# Reading the interface between a minibinder and ComK

The starting design is a 71-residue minibinder with three helices, set against a largely helical face of the competence protein ComK from Gracilibacillus.

Target sequence: MTKMQKNKPYRITANTLAILPKFDIEYASTIIEMSDQLVRKEKPIDIIKENCLHYGASYEGRRASIIYHLDFQQKTPIPISPEQEIYSFPSKSPAAEDCSWLFVHGITEIKEERGLTAVYLVNGEKLVTGISVHILREQWRRAGVCQLMLRLDSF

Starting design: QDEMEKLEEMIKEYAEMKKEAKKSGGSKEEEEELKKFKKKIIKYGMDLFDKLMDEDNDEAYLIFAEFLRKF

Here is the predicted structure of the unmutated complex.
């Protein structure tokens, strides 16, 4: 793992499993990777927006395209890079300071546990949230539909 | 289970149709047929994914997750 420099953007890859808000003096995000966990000064939405541009189109353009084709108006899933098979979705409104970004390739299961929602990641980690299981499963389903559509386009 | 296999078969057929259309130059009729089939596949997938999420059992979610990681 290469040490992240302050001026170098975080690069979302297939190893990125989740980007969580961090409420700290210096850092705004915790990034969970397959074998590592990082902290970054950028807010989760800003990491998403920068990576959208890196992979070839703005966040806003990707959002508009998904709304146009699939009508997912709120909490719209964002395909970061269909070519790299990186599809993301927000846990709540992207404008919220406590919004997390999850990745389709990173999730094995979303289920209710002890009145909360557990998101199981492919690396064995578990995320716990008060967001209802039905909301997160809907977001996951919508992101899956985005993946299906864009994979068909890639042939 | 059978429905997921059908979805996978539809995706394979779409891929072959698109490959054949590229070889033949992609007429307007071929493009329209591909567009119609793509919509059919997406609709089938939407309905299937809704069904899997509504079943509320561990096996349905594993099937969904595994499909997405596979394709």
């Amino acid at each position: 793992m290469t040490k992240m420099q302050k001026n170098k953007p975080y690069r979302i890859t297939a190893n990125t499993l989740a980007i969580l808000p961090k409420f700290d003096i210096e850092y705004a995000s915790t990034i969970i990777e397959m074998s590592d966990q990082l902290v970054r000064k950028e807010k989760p939405i800003d990491i998403i927006k920068e990576n959208c541009l890196h992979y070839g189109a703005s966040y806003e353009g990707r959002r508009a395209s998904i709304i146009y084709h699939l009508d997912f108006q709120q909490k719209t899933p964002i395909p970061i890079s269909p070519e790299q098979e990186i599809y993301s979705f927000p846990s709540k409104s992207p404008a919220a300071e406590d919004c997390s970004w999850l990745f389709v390739h990173g999730i094995t299961e979303i289920k209710e546990e002890r009145g909360l929602t557990a998101v199981y990641l492919v690396n064995g980690e578990k995320l716990v949230t008060g967001i209802s299981v039905h909301i997160l499963r809907e977001q996951w389903r919508r992101a899956g539909v985005c993946q299906l559509m864009l994979r068909l386009d890639s042939f | 289970q059978d429905e997921m296999e059908k979805l996978e078969e539809m995706i394979k057929e779409y891929a072959e149709m698109k490959k054949e259309a590229k070889k033949s130059g992609g007429s307007k009729e071929e493009e329209e047929e591909l567009k119609k089939f793509k919509k059919k596949i997406i609709k089938y997938g939407m309905d299937l994914f809704d069904k899997l999420m509504d079943e509320d059992n561990d096996e349905a979610y594993l099937i969904f997750a595994e499909f997405l990681r596979k394709f």

Binder helix 1 covers ComK's Leu148, Leu152 and Phe155. Helix 2 runs along the target from Asp153 back to Arg137, and helix 3 reaches Trp140, Val104 and Gln147. Residues numbered above 71 are always ComK's, and lower numbers are the binder's unless stated.

All structures and outcomes here are expectations from a structure prediction model, and real binding may differ. Each step is compared with the parent sequence, the best design up to that point.

## Step 1: Ile42→Tyr/Asp50→Tyr/Phe64→Trp/Ala65→Met

Q: What happens when four side chains in helices 2 and 3 grow?

A: The variant is strongly disfavored by the calculation. It has no reliable placement on ComK. In the parent, Ile42 touches Met149, Asp50 pairs with Arg141, and Phe64 and Ala65 meet Trp140. Crowding is plausible, but no single mutation can be blamed.

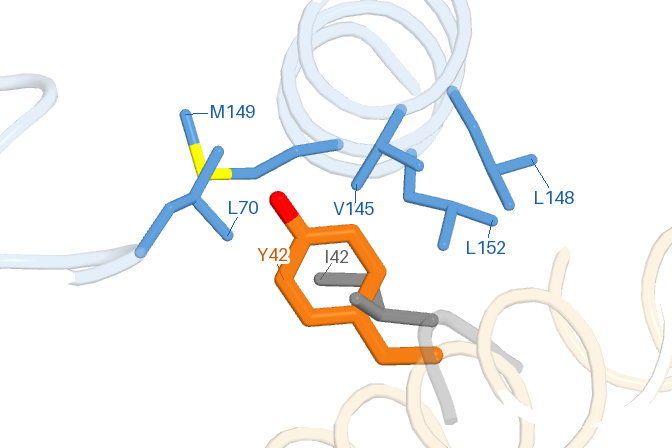
Ile42→Tyr near ComK's Val145, Leu148 and Met149, with the old side chain gray, the new one orange and target residues blue. The close-ups each come from a single predicted structure, whose polar contacts are dashed; a bond that most other predictions lack is treated as absent in the text.

## Step 2: Phe64→Arg

Q: How does a positive charge do in place of this helix 3 ring?

A: By the score, it is inferior. Phe64 rests on ComK's Trp140, whereas arginine only grazes Glu109. Ala65 also leaves Trp140, and although Phe49 picks it up, that apparently does not compensate.

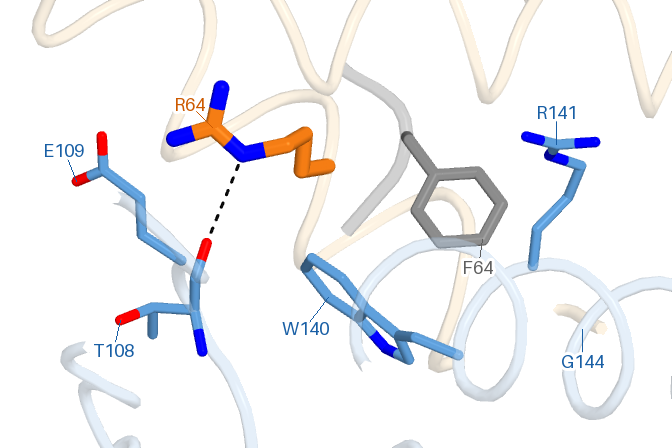
Phe64→Arg with ComK's Glu109 and Trp140.

## Step 3: Phe49→Tyr

Q: What does one added hydroxyl do in helix 2?

A: The calculation disfavors it. Phe49 lies across ComK's Arg141, Gly144 and Val145, while tyrosine keeps only Arg141. This shallow, mostly nonpolar patch probably accommodates a hydroxyl poorly.

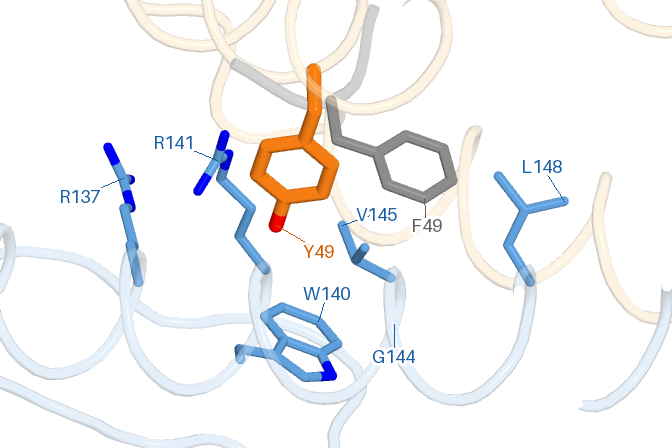
Phe49→Tyr with ComK's Arg141, Gly144 and Val145.

## Step 4: Ile11→Val/Lys38→Asn/Phe49→Leu/Leu62→Tyr

Q: How do three smaller side chains and one larger one fare together?

A: They are far inferior by the score. Val11 no longer reaches ComK's Leu148, Asn38 gives up the salt bridge to Asp153, and Leu49 loses Gly144 and Val145. Position 62 has no stable contact either way. The losses may add up.

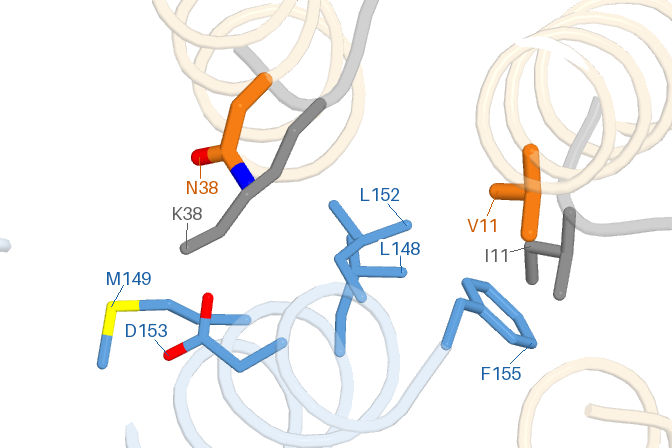
Ile11→Val and Lys38→Asn with ComK's Leu148, Leu152 and Asp153.

## Step 5: Ala15→Ile/Ile41→Phe/Ile42→Val/Phe49→Tyr

Q: What follows from reshaping the nonpolar faces of helices 1 and 2?

A: The calculation heavily disfavors the set, and no dependable pose emerges. The original residues cover ComK's Phe155, Leu152, Met149 and Val145. Tyr49 alone costs less, so the other mutations probably contribute.

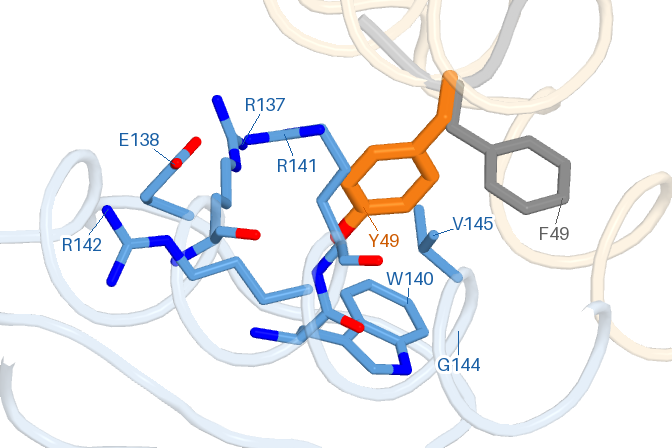
Phe49→Tyr near ComK's Arg141 and Val145, with the variant laid onto the earlier design's pose.

## Step 6: Ile11→Gly/Tyr14→Arg/Phe49→Tyr/Leu62→Val

Q: How does Tyr49 do alongside mutations in helices 1 and 3?

A: This combination is much inferior by the score, and its placement is uncertain. Ile11 and Tyr14 normally cover ComK's Leu152 and Phe155. Glycine and arginine would strip away that nonpolar cover, and glycine may also loosen the helix.

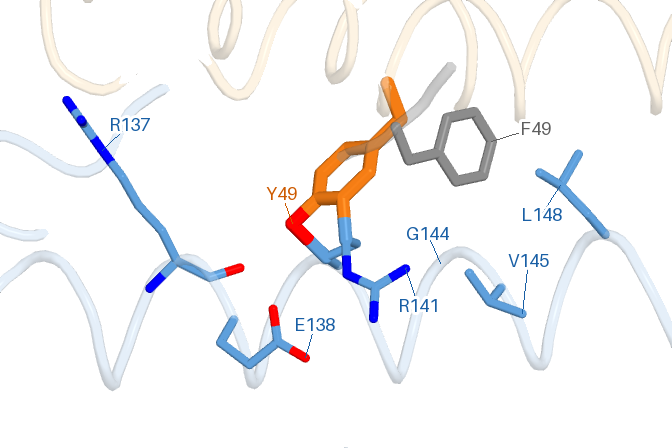
Phe49→Tyr with ComK's Arg141, Gly144 and Val145.

## Step 7: Tyr14→Leu

Q: Can leucine stand in for this helix 1 aromatic?

A: Leucine is sharply disfavored by the calculation. It scarcely reaches ComK's Leu152 and Phe155, both of which tyrosine packs against. Ile11, Ala15 and Lys18 lose contacts too, suggesting that the broad ring seats this whole stretch.

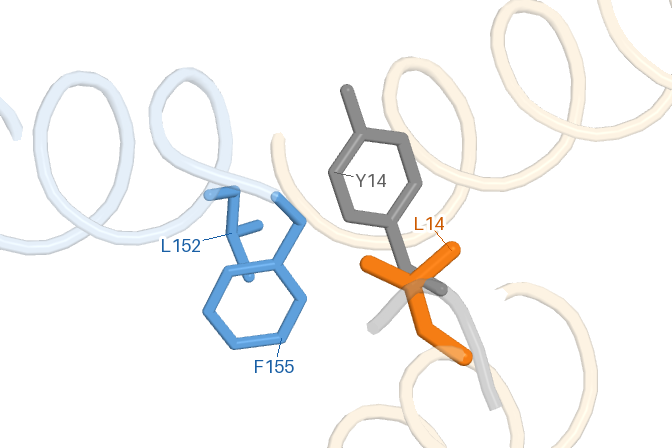
Tyr14→Leu with ComK's Leu152 and Phe155.

## Step 8: Asp58→Thr

Q: What comes of removing a negative charge from helix 3?

A: The two designs are about level by the score, so the parent stays. Asp58 sits near ComK's like-charged Glu109, and threonine hydrogen-bonds to it instead. The apparent relief brings no clear gain.

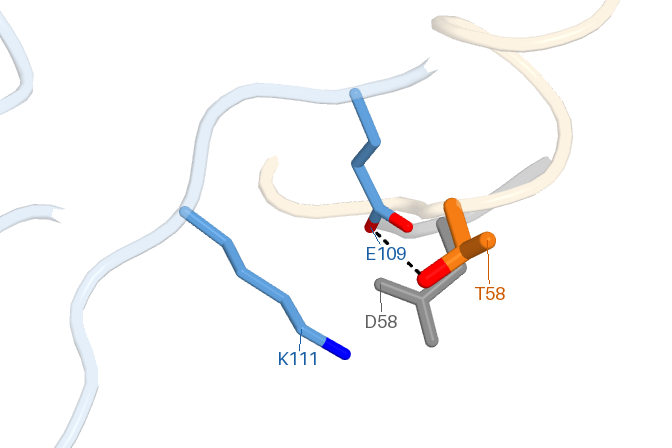
Asp58→Thr with ComK's Glu109 and Lys111.

## Step 9: Phe71→Leu

Q: Can leucine stand in for the aromatic at the binder's C-terminus?

A: The calculation favors leucine, and this becomes the parent sequence. Phe71 packs against ComK's Arg151 and makes a backbone hydrogen bond to it. Leu71 keeps both and adds Gln147 and Leu148, probably because a branched side chain nestles closer to the target helix. Asp58 also gains contact with Glu109 and a salt bridge to Lys111.

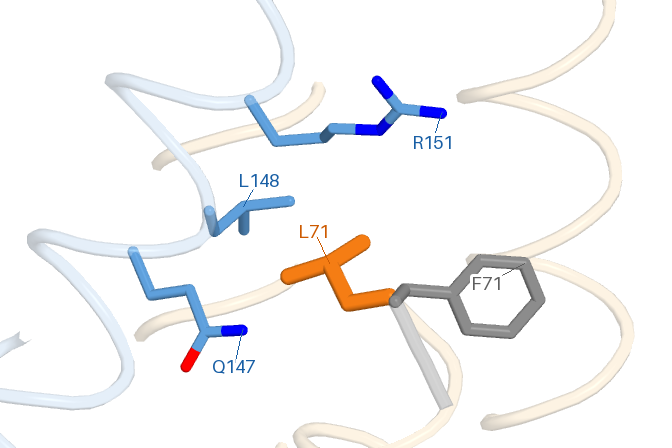
Phe71→Leu with ComK's Gln147, Leu148 and Arg151.

## Step 10: Tyr14→Arg/Lys38→Leu/Gly45→Phe/Asp50→Glu

Q: What happens when charge and bulk are redistributed across helices 1 and 2?

A: The result is greatly inferior by the score. Arg14 takes over the salt bridge to ComK's Asp153 from position 38, and Phe45 adds packing on Gly144, Val145 and Leu148. However, positions 11, 14 and 15 all leave Phe155, and Glu50 hardly meets Arg141. The new contacts seem not to repay these losses.

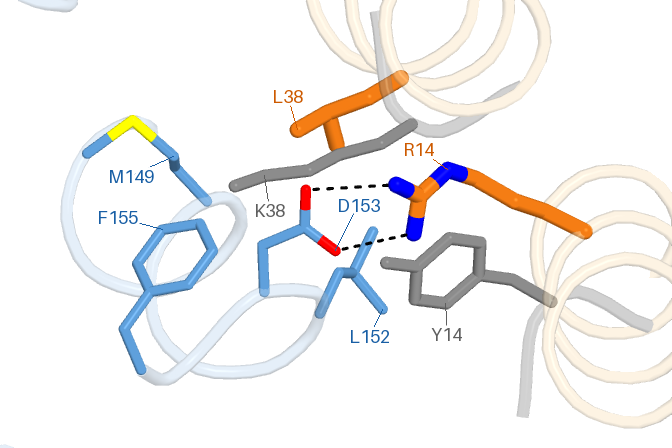
Lys38→Leu and Tyr14→Arg with ComK's Leu152, Asp153 and Phe155.

## Step 11: Leu68→Val

Q: What is the effect of shortening this helix 3 side chain?

A: Valine is disfavored by the calculation. It keeps ComK's Val104 and the backbone hydrogen bond to Gln147, but loses packing on Gly144 and Gln147. Leucine's extra reach likely matters.

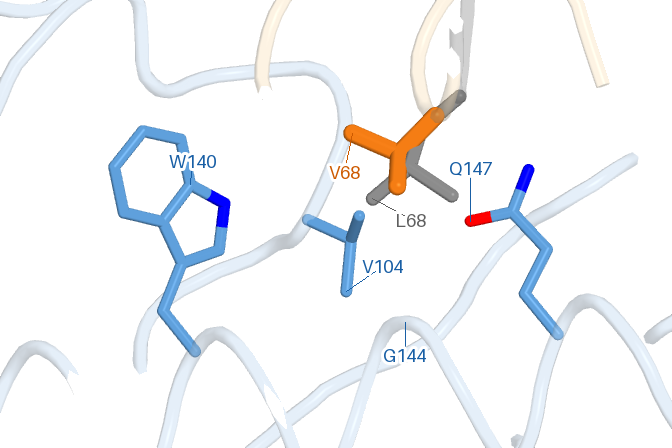
Leu68→Val with ComK's Val104, Gly144 and Gln147.

## Step 12: Ile42→Leu/Asp50→Lys/Phe64→Val/Arg69→Lys

Q: How does a charge reversal fare with three milder mutations?

A: By the score, the variant is far inferior. Leu42 adds ComK's Leu152, but positions 50, 64 and 69 lose their hold on Arg141, Trp140 and the Ile107 backbone, respectively. Repulsion between Lys50 and Arg141 may be one cause.

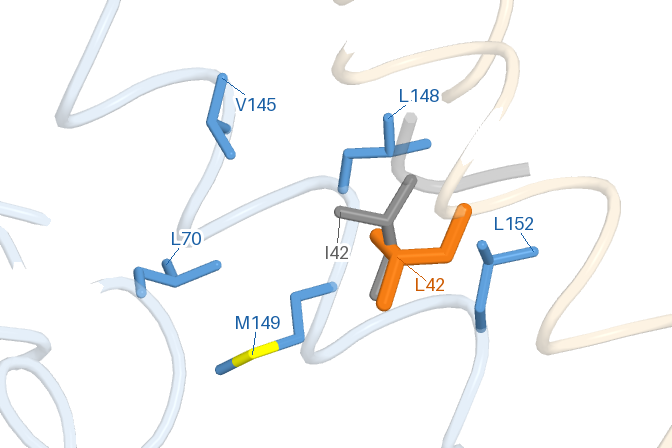
Ile42→Leu with ComK's Met149 and Leu152.

## Step 13: Asp50→Glu

Q: What if this helix 2 acid grows by one carbon?

A: The calculation disfavors the longer acid. The salt bridge to ComK's Arg141 survives, but the binder shifts, separating Phe49 from Val145 and Asp56 from Arg137. Length appears to matter as well as charge.

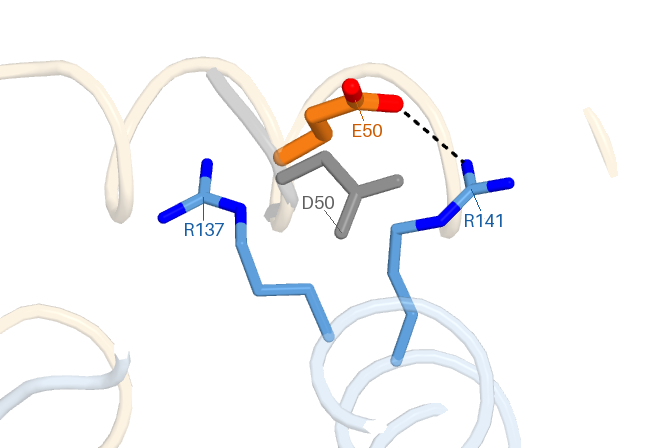
Asp50→Glu with ComK's Arg137 and Arg141, the old binder laid onto the new pose.

## Step 14: Ile11→Trp/Lys18→Phe/Tyr61→Arg/Phe64→Asp

Q: What if helix 1 gains two rings while helix 3 trades two for charges?

A: The exchange is inferior by the score. The binder adopts another pose, with Trp11 on ComK's Met149, Ser154 and Phe155. Phe18 lacks lysine's backbone hydrogen bonds, and Arg61 and Asp64 have no lasting contacts where both rings met Trp140. The individual effects cannot be separated.

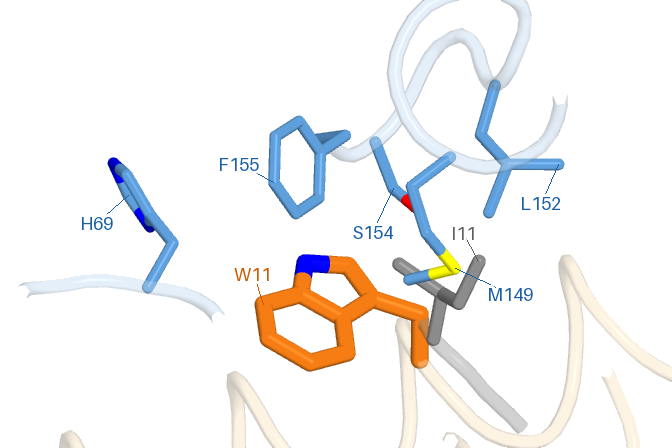
Ile11→Trp with ComK's Met149, Ser154 and Phe155, the old binder laid onto the new pose.

## Step 15: Phe64→Leu

Q: How does a smaller nonpolar residue do at position 64?

A: It is disfavored by the calculation. Leucine still touches ComK's Trp140, though perhaps over less area than a ring. Farther off, Lys18 loses its hydrogen bond to the Phe155 backbone.

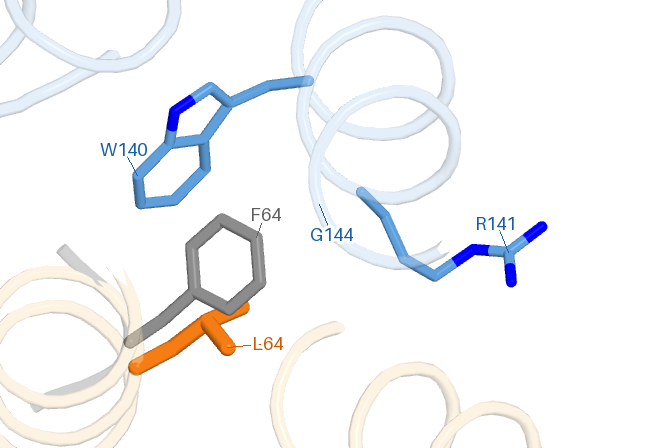
Phe64→Leu with ComK's Trp140, Arg141 and Gly144.

## Step 16: Met46→Phe

Q: What does a rigid ring do in place of this helix 2 methionine?

A: The score marks it as far inferior. Phenylalanine keeps ComK's Val145 and adds Phe72, while distant Asp58 loses Glu109 and Lys111. The contacts do not explain so large a drop, though methionine's flexibility may matter.

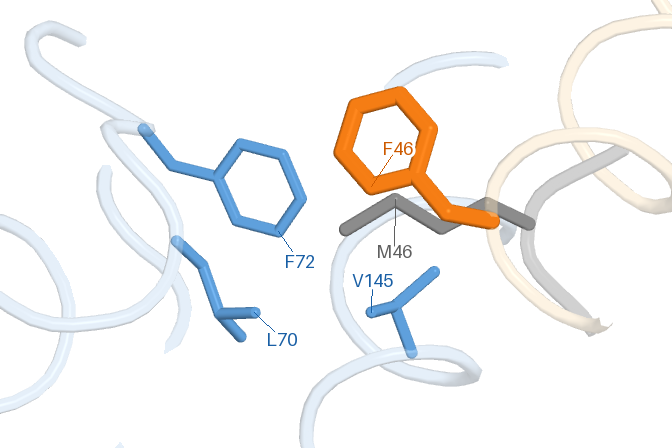
Met46→Phe with ComK's Leu70, Phe72 and Val145.

## Step 17: Tyr61→His

Q: What follows from a smaller polar ring in helix 3?

A: The calculation favors neither design, and the parent is kept. Histidine packs on ComK's Arg137 but gives up Glu109, Trp140 and tyrosine's hydrogen bond to Arg137. That bond therefore looks dispensable.

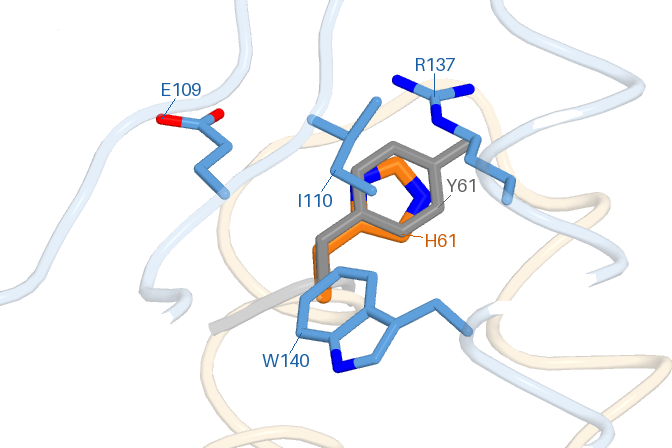
Tyr61→His with ComK's Glu109, Arg137 and Trp140.

## Step 18: Lys22→Arg/Glu33→Ala/Tyr61→Phe/Ala65→Leu

Q: How does a more nonpolar helix 3 fare with one mutation in each other helix?

A: This variant is superior by the score and becomes the parent sequence. Phe61 packs on ComK's Trp140 and Gly144, and position 65 moves from Thr108 and Trp140 to Gln147. Arg22 keeps the hydrogen bond to the Phe155 backbone, and position 33 stays off the interface.

Helix 3 seems to reseat: Phe64 leaves Trp140, Leu68 leaves Val104, and Asp58 trades Lys111 for Arg137. That may explain the gain, but no mutation is isolated.

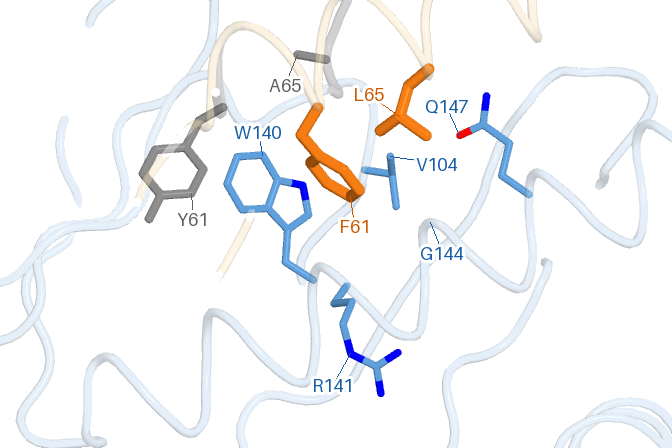
Tyr61→Phe and Ala65→Leu with ComK's Trp140, Gly144 and Gln147, the old binder laid onto the new pose.

## The resulting design

The best design carries Phe71→Leu and Lys22→Arg/Glu33→Ala/Tyr61→Phe/Ala65→Leu. The calculation strongly favors it over the start and predicts its interface with confidence.

Final sequence: QDEMEKLEEMIKEYAEMKKEARKSGGSKEEEEALKKFKKKIIKYGMDLFDKLMDEDNDEAFLIFLEFLRKL

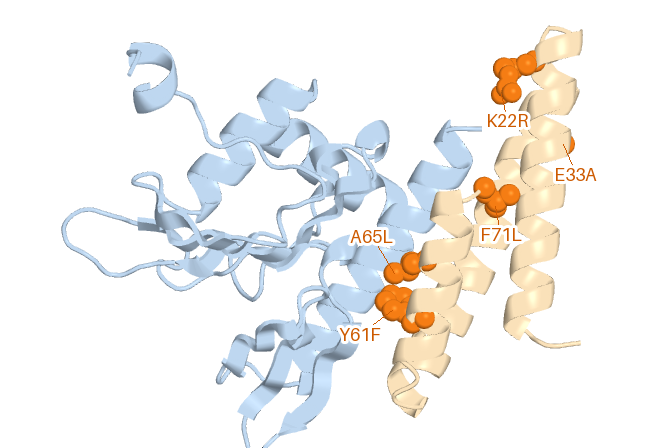
The whole final complex, with ComK pale blue, the binder pale orange and side chains that differ from the start as orange spheres.

## What ComK wants from a binder

The predictions favor nonpolar cover along the target helix from Trp140 to Leu152 and onward to Phe155. The clearest preferences are binder Tyr14 over leucine against Leu152 and Phe155, Phe49 over tyrosine against Gly144 and Val145, and flexible Met46 over phenylalanine beside Val145. Leucine is favored over valine at 68 and over phenylalanine at 71, near Gln147 and Arg151.

ComK's Trp140 appears to want an aromatic partner, first Phe64 and finally Phe61. The best model also keeps salt bridges from Asp50 to Arg141, Asp56 and Asp58 to Arg137, and Lys38 to Asp153, with the shorter acid favored at 50.

The predictions argue against putting charges in place of the packing rings, trimming side chains that cover the target helix, and assuming that an extra contact will strengthen binding.